The target is the probable transcription termination protein NusA from Archaea.

Target sequence: MVRLKLDQETLGLSLLMERISGVRVKDCFRDEDVLYFVVSPGYLGKAIGKGGANIKKIQTELGKKIRIIEFRDNMIDFVKNVIYPLKVAEVVEEENIVYIKDPNKKTKSLLIGRDGKNLKLINRAVKRFFSVDDVKVI

Starting binder sequence: SKVEEAARKFYEKYKEPVLEYLRAMGKPTLEIPLEIFHALKEEGRKELAEAFGVSPEEVSFEDVEKLMLLFFSLIKKELQ

Predicted structure:
């Protein structure tokens, strides 16, 4: 069983999210200039706030762009939430590998990102909650 | 301030079990499980409630945030 751990930075971020939105995070982490928050199912709207008020206030206080992802206990659904707003033809799991399938070259390029950095982010986010060997784009 | 006094009492009360856990992990860095973090946060809320003479539900998230940040700052110093 994977137990999520918070370090000093993420402890502070967790406290800030709860202060502004009233929502406990399941996880938070950074990637480059963006801070990611994972919230429980049903709490995405509350975390964003009416008219985006909560997300805007958090971004102002941190001076950084943030993104909020709704957790799903189904791995395929969670992967779809991680890659949102990108929509893909199919997401499947085979032999402990998640395959994100789409025939569109531009969509696949966006999923992978420059130097593969977006695919690394997707892998990192998914592996924090699920025991999977890899996430691939095909 | 009352928050700082509550934070010092909270630190004296909980520093030993927290430090014991962190040292047993063999790392000089602050990393704690999410469940322990939330449990400590609620105990800190109770400490603030006592200091303010109110129920825990009446303690603001802002004050809980301040107490917890002070607590972990002191824990980090002690680890170093």
């Amino acid at each position: 069983m994977v137990r999520l751990k918070l370090d000093q930075e993420t402890l502070g971020l967790s406290l800030l999210m709860e202060r502004i939105s009233g929502v406990r995070v399941k996880d938070c982490f950074r990637d480059e200039d963006v801070l990611y928050f994972v919230v429980s199912p049903g709490y995405l709207g509350k975390a964003i706030g009416k008219g985006g008020a909560n997300i805007k206030k958090i971004q102002t206080e941190l001076g950084k762009k943030i993104r909020i992802i709704e957790f799903r206990d189904n791995m395929i659904d969670f992967v779809k939430n991680v890659i949102y707003p990108l929509k893909v033809a199919e997401v499947v799991e085979e032999e402990n590998i998640v395959y994100i399938k789409d025939p569109n070259k531009k969509t696949k390029s966006l999923l992978i990102g420059r130097d593969g950095k977006n695919l690394k982010l997707i892998n990192r986010a998914v592996k924090r909650f699920f025991s999977v060997d890899d996430v691939k784009v095909i | 301030s009352k928050v700082e006094e509550a934070a010092r009492k909270f630190y004296e009360k909980y520093k030993e079990p927290v430090l014991e856990y962190l040292r047993a992990m063999g790392k000089p860095t602050l990393e704690i499980p999410l469940e322990i973090f939330h449990a400590l946060k609620e105990e800190g809320r109770k400490e603030l409630a006592e200091a303010f003479g109110v129920s825990p539900e009446e303690v603001s998230f802002e004050d809980v945030e301040k107490l917890m940040l002070l607590f972990f700052s002191l824990i980090k110093k002690e680890l170093q």

All structures and outcomes here are computed rather than measured, with each effect judged by comparing predicted interfaces.

Assuming the binder acquires I32Y + L69W, the complex is predicted to be far less stable than with the template, the best design so far, which here is the starting sequence. Binder I32 lies in a strand and makes a backbone hydrogen bond with target L6, while L69, in helix 3, rests against target L15. The mutant cannot be placed reliably. The two large aromatic rings may crowd the interface, though neither is tested alone. The template is kept.

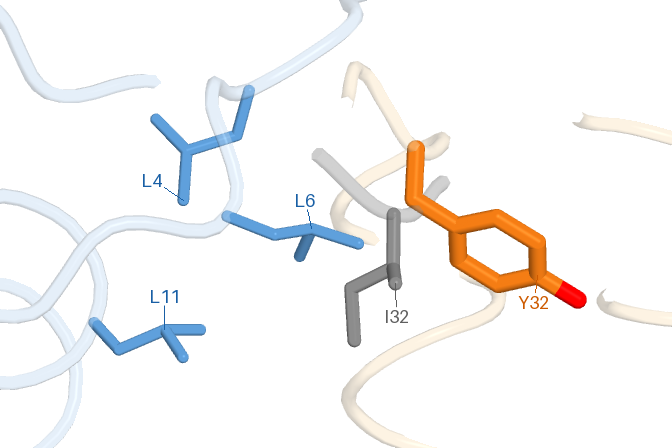
I32Y beside target L4, L6 and L11, with the old side chain in gray, the new one in orange and target residues in blue. Each close-up shows one of several predicted models, with close polar atoms joined by dashes; some don't hold up in repeat predictions, and the text doesn't count them.

If the template is edited by L34S + E42L, it is expected to bind less strongly. Both positions lie in helix 2. Binder L34 touches target L6 and K26 and forms a backbone hydrogen bond with L4, while binder E42 makes a salt bridge with target R24. Serine gives up nonpolar surface and leucine gives up the charge, so either could be responsible. The design has no dependable binding geometry and is set aside.

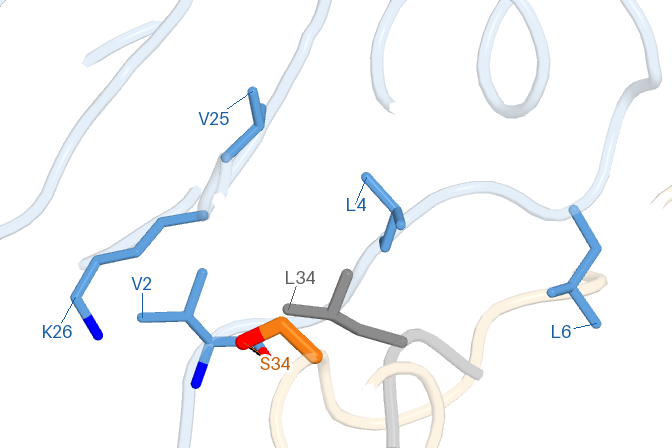
L34S with target V2, L4, L6, V25 and K26.

Introducing L69M leaves the predicted affinity about the same. In helix 3, the flexible methionine trades leucine's contact with target L15 for Q8, L11 and G12, and the binder shifts. Binder Y21, L22 and T29 now reach target R3, L6 and K5, respectively, but binder L30 leaves target Q8 and L11, and I32 loses its backbone bond to target L6. Gains and losses appear to cancel, and L69 stays.

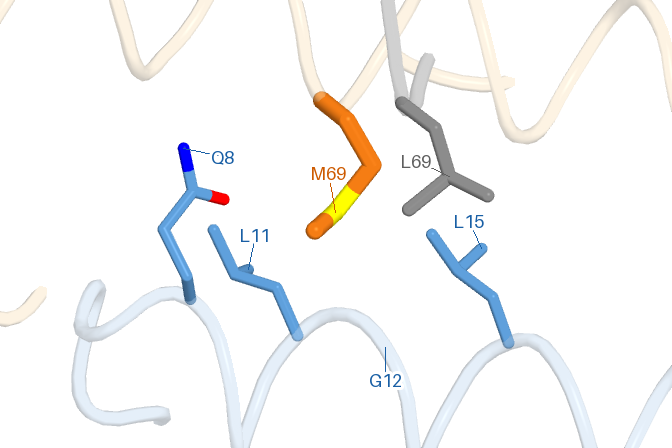
L69M with target Q8, L11, G12 and L15.

For L30P, modelled binding is essentially unchanged relative to the template. The loop leucine lies against target Q8 and L11, whereas proline, in a shifted pose, touches target L6 and hydrogen bonds to its backbone. Proline has no amide hydrogen, but its carbonyl can still accept such a bond. Binder L22 gains contact with target L6, and T29 and E31 with target K5, while binder I32 and L34 lose their backbone bonds. The trade seems even, and this design is not carried forward.

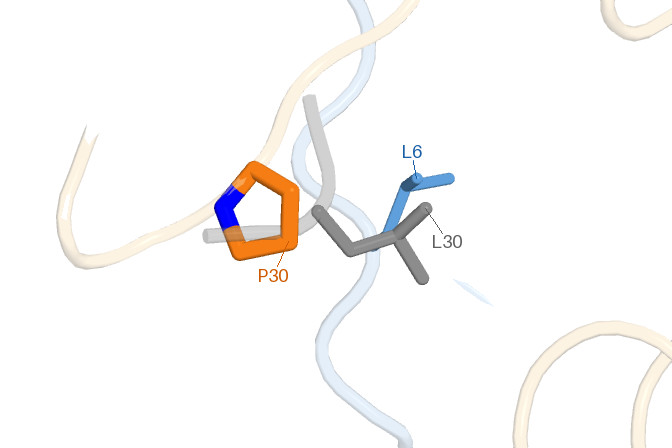
L30P near target L6, with the old binder laid onto the new pose.

Should the binder acquire K41H, the predicted complex becomes far less stable. K41, in helix 2, forms a salt bridge with target E18, despite sitting near the like charge of target R24. Histidine is shorter and mostly neutral, so it probably cannot maintain that bridge. The mutant's placement is uncertain, but this single mutation shows that the lysine matters to the prediction, and K41 is retained.

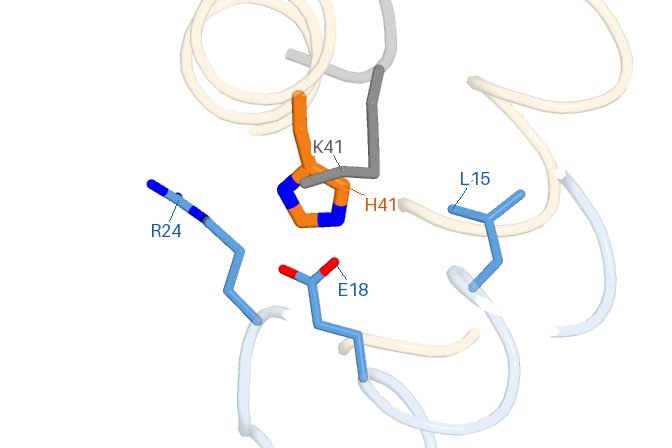
K41H with target L15, E18 and R24.

If the template is edited by E20D, it is expected to bind about as strongly as before. Neither acid at this helix 1 position makes a lasting target contact, and the charge is conserved. Binder F37 loses a contact with target S14, apparently at little cost. The template stands.

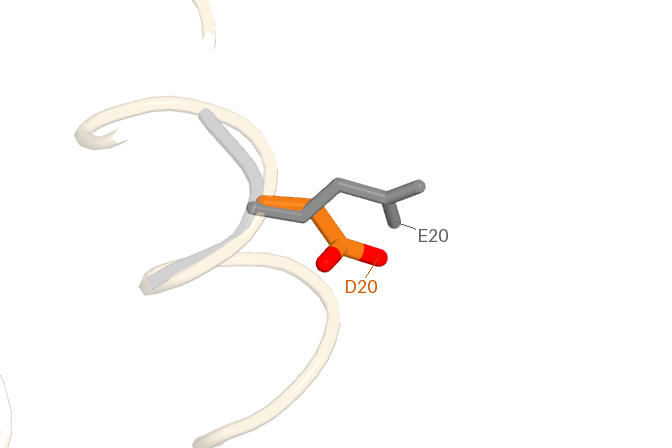
E20D, with no target residue close enough to draw.

Introducing K41Q + R45Y lowers the predicted affinity. In helix 2, glutamine removes the charge that pairs binder K41 with target E18, while R45 has no steady target contact to lose. No reliable pose emerges. The missing salt bridge is the likelier cause, given K41H, although the tyrosine's effect cannot be separated. Neither mutation is kept.

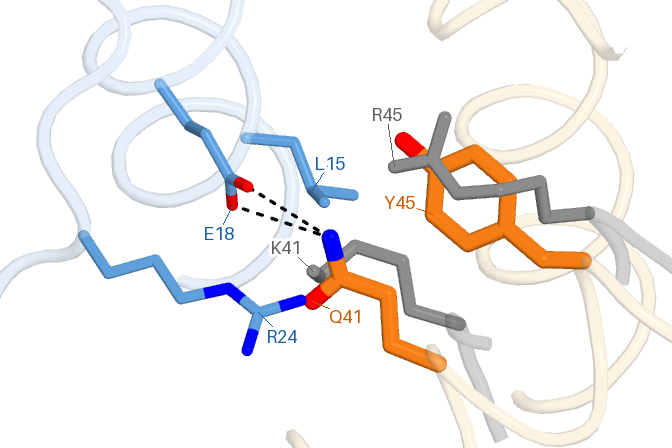
K41Q + R45Y with target L15, E18 and R24.

With L34D + K41S, modelled binding deteriorates sharply relative to the template. Aspartate puts a charge where binder L34 meets the nonpolar side chain of target L6, and serine has neither the length nor the charge for a salt bridge to target E18. Both helix 2 changes plausibly hurt, but the model offers no trustworthy arrangement in which to check. The design is dropped.

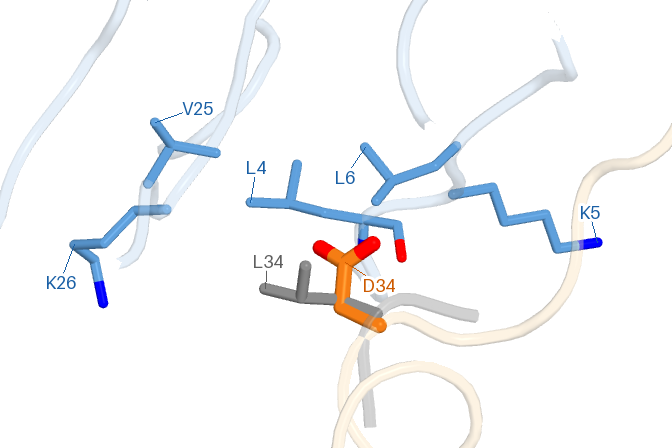
L34D laid onto the earlier design's pose, with target L4, K5, L6, V25 and K26.

Assuming the binder acquires K27E, the complex is predicted to be far more stable. Neither lysine nor glutamate at this loop position holds a steady target contact here, so direct contacts do not explain the gain. The pose does change. Binder L30 leaves target Q8 and L11 to lie against L6, taking over the backbone hydrogen bond previously made by binder I32, and binder L22 also meets target L6. One possible reading is that a more negative loop suits the target's N-terminal segment, which carries the positive R3 and K5, and favors a new alignment along it. This design becomes the template.

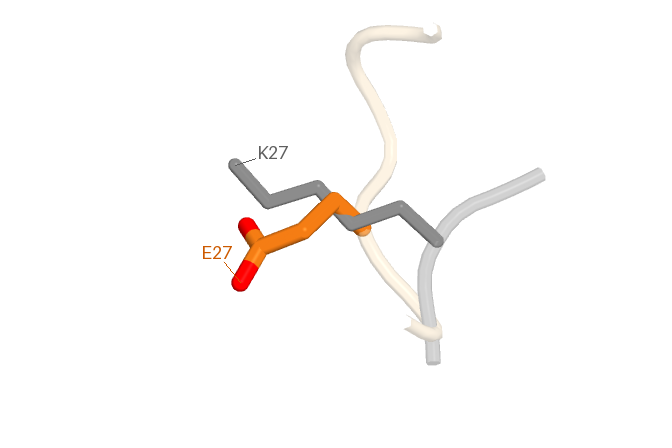
K27E, with the old binder laid onto the new pose and no target residue close enough to draw.

If this template is edited by K41L + E65M, it is expected to bind far less strongly. Binder K41 pairs with target E18, while binder E65, in helix 3, pairs with target R19 and touches L15. The nonpolar replacements thus remove the partners of two adjacent charges on one target helix, which may be why the model finds no settled pose. Both mutations are discarded.

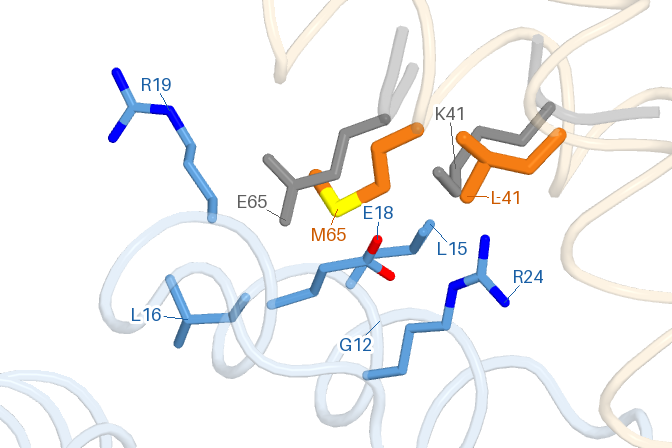
K41L + E65M with target G12, L15, L16, E18, R19 and R24.

Introducing E65M alone greatly lowers the predicted affinity. Methionine could in principle preserve the contact with target L15, but it cannot form the salt bridge with target R19. Even with binder K41 intact, the binding geometry becomes uncertain, suggesting that the charge at position 65 is important in its own right. E65 stays.

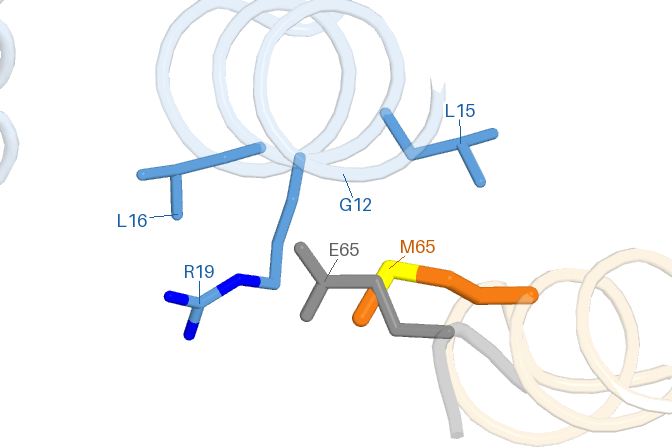
E65M with target G12, L15, L16 and R19.

For K41Q + E65I, modelled binding falls far below that of the template. Glutamine is polar but neutral, and isoleucine is branched and nonpolar, so neither can sustain the salt bridges to target E18 and R19. The binder again cannot be placed with confidence, consistent with a need for complementary charges along this helix. The template is unchanged.

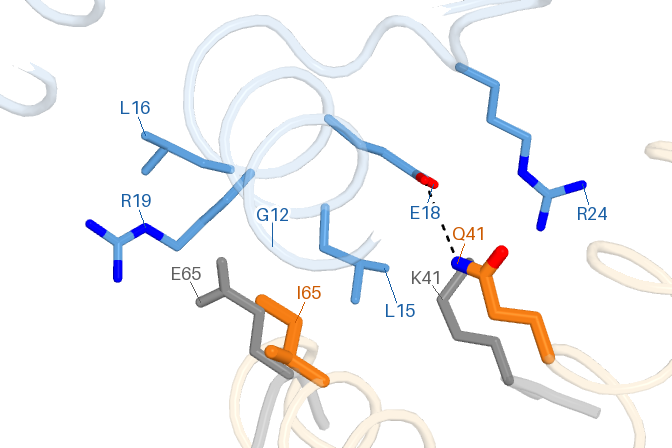
K41Q + E65I with target G12, L15, L16, E18, R19 and R24.

Should the binder acquire E31N + F61W, the predicted complex is far less stable. In the template, the binder's strand residue E31 lies along target R3, L4 and K5 and makes salt bridges with R3 and R128. Binder F61, in helix 3, covers target L15, E18 and R19. Asparagine forfeits the charge, and tryptophan may be too bulky, but without a reliable pose or separate mutants the loss cannot be assigned. Neither is carried forward.

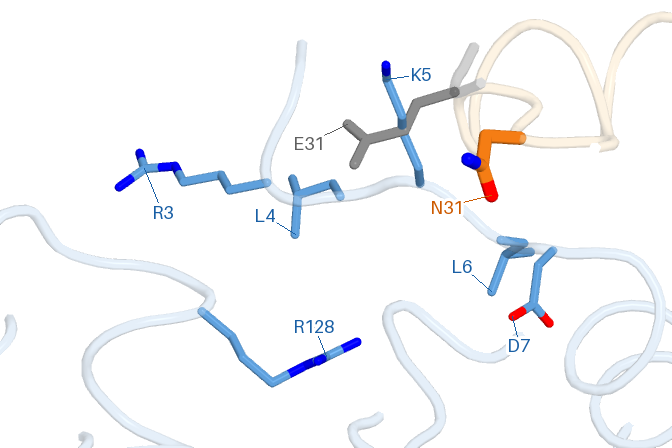
E31N with target R3, L4, K5, L6, D7 and R128.

If the template is edited by M68L, it is expected to bind less strongly. The helix 3 methionine only grazes target L15, whereas leucine makes fuller contact with it, so the contacts do not account for the decline. The branched side chain may fit its surroundings less comfortably than flexible methionine. M68 is retained.

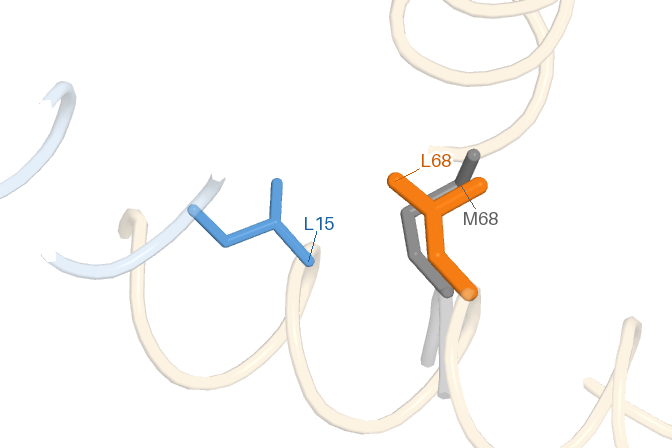
M68L with target L15.

Introducing E16K + K76Q raises the predicted affinity. Binder position 16, in helix 1, has no lasting target contact before or after. In helix 3, K76 donates a hydrogen bond to the backbone of target L6, while Q76 merely brushes target L6, D7 and Q8. These contacts offer no clear reason for the gain, and neither mutation can be credited alone. Both enter the template.

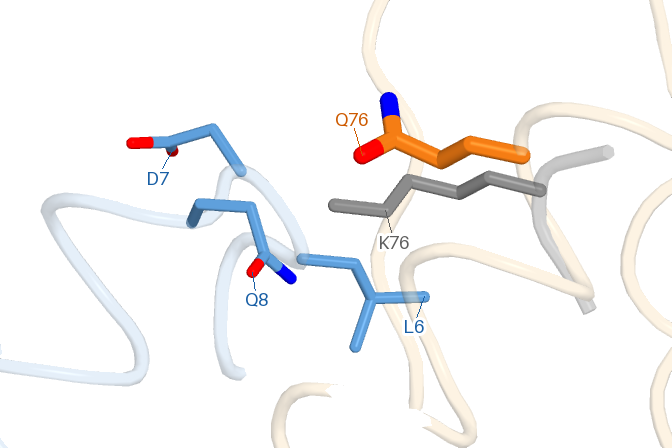
K76Q with target L6, D7 and Q8.

With T29E + L30P, modelled binding improves relative to the template. In the binder's loop, T29 simply touches target K5, whereas E29 forms a salt bridge with it. Proline gives up leucine's packing against target L6 but keeps the backbone hydrogen bond, and its ring may steady the loop in its bound shape. L30P alone is neutral in the starting binder, but that pose differs, so its share here is unresolved. The pair is carried forward as the new template.

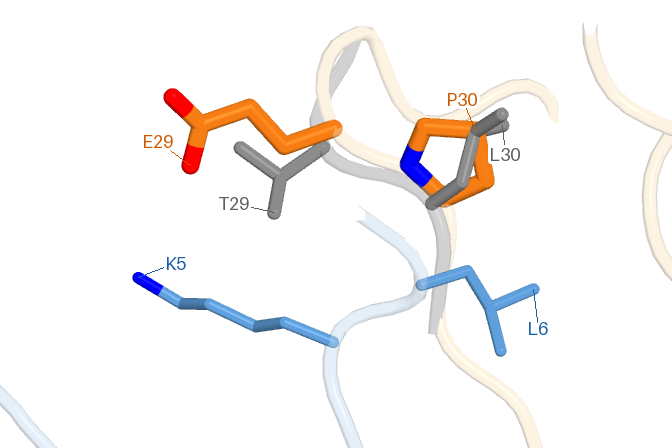
T29E + L30P with target K5 and L6.

Assuming the binder acquires E29Q, the complex is predicted to be about as stable as before. Glutamine loses the salt bridge with target K5 yet still lies against that residue. The charge at this loop position therefore seems dispensable, which cautions against crediting the preceding gain to the salt bridge alone. The template keeps E29.

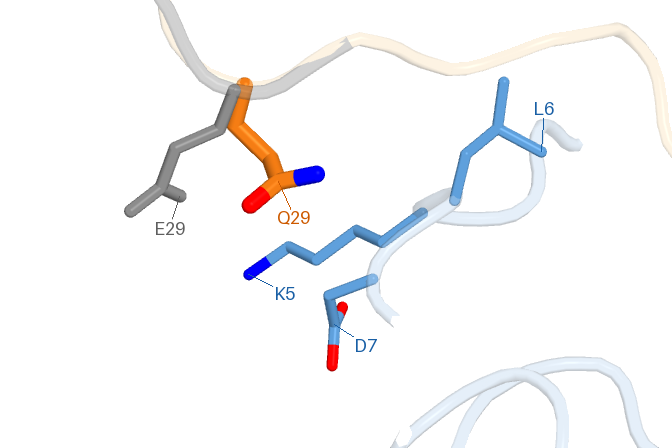
E29Q with target K5, L6 and D7.

If the template is edited by F61D + Q76K, it is expected to bind less strongly. In helix 3, the ring of F61 spans target L15, E18 and R19, while the small aspartate reaches only R19. Binder Q76 lightly touches target L6 and D7, and the restored lysine only D7. New contacts from binder E65 to target R19 and from binder L69 to target L15 do not compensate. Lost aromatic coverage is a plausible cause, although Q76K also reverses part of an earlier favorable pair. The design is not kept.

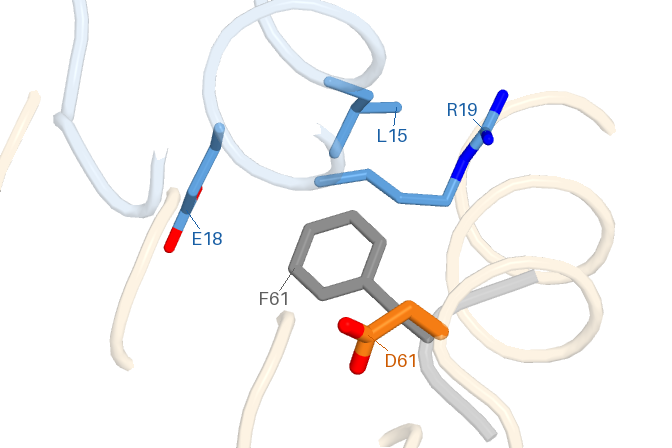
F61D with target L15, E18 and R19.

The best design overall carries E16K + K27E + T29E + L30P + K76Q. It is predicted to bind far better than the starting binder, and its interface is modelled with confidence.

Final binder sequence: SKVEEAARKFYEKYKKPVLEYLRAMGEPEPEIPLEIFHALKEEGRKELAEAFGVSPEEVSFEDVEKLMLLFFSLIQKELQ

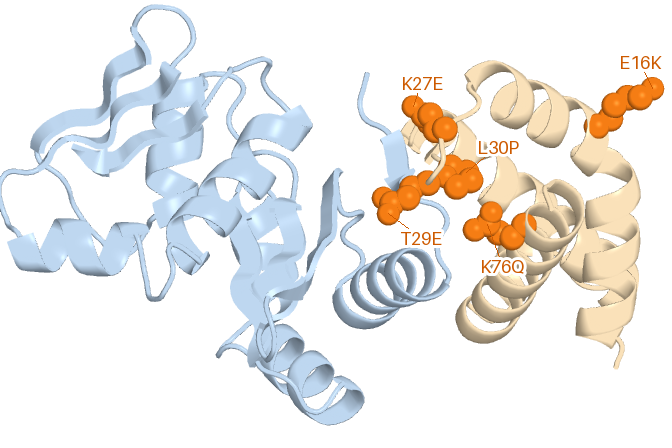
The whole final complex, with the target in pale blue, the binder in pale orange and side chains that differ from the start as orange spheres.

The predictions favor a binder that engages two neighboring parts of NusA. Along the target's N-terminal segment, binder P30, I32 and L34 make backbone hydrogen bonds with target L6, L4 and V2, respectively. Acidic side chains complement this stretch: in the final model, binder E27 pairs with target R3, E29 with target K5, and E31 with target R3 and R128. Glutamate at position 27 gives the clearest computed gain, while position 29 accepts glutamine about equally well.

Toward the adjoining target helix, the predictions favor nonpolar contacts bordered by matched charges. Binder F37, F61, L69 and F72 together cover target L11 and L15, with a lysine at position 41 facing target E18 and a glutamate at position 65 facing target R19. Methionine is preferred to leucine at position 68. The changes most clearly disfavored are those that remove the charge of binder K41 or E65. On the weaker evidence of paired mutations, the predictions also argue against neutralizing E31, placing small polar residues at positions 34 or 61, and adding larger aromatic rings at positions 32, 61 or 69.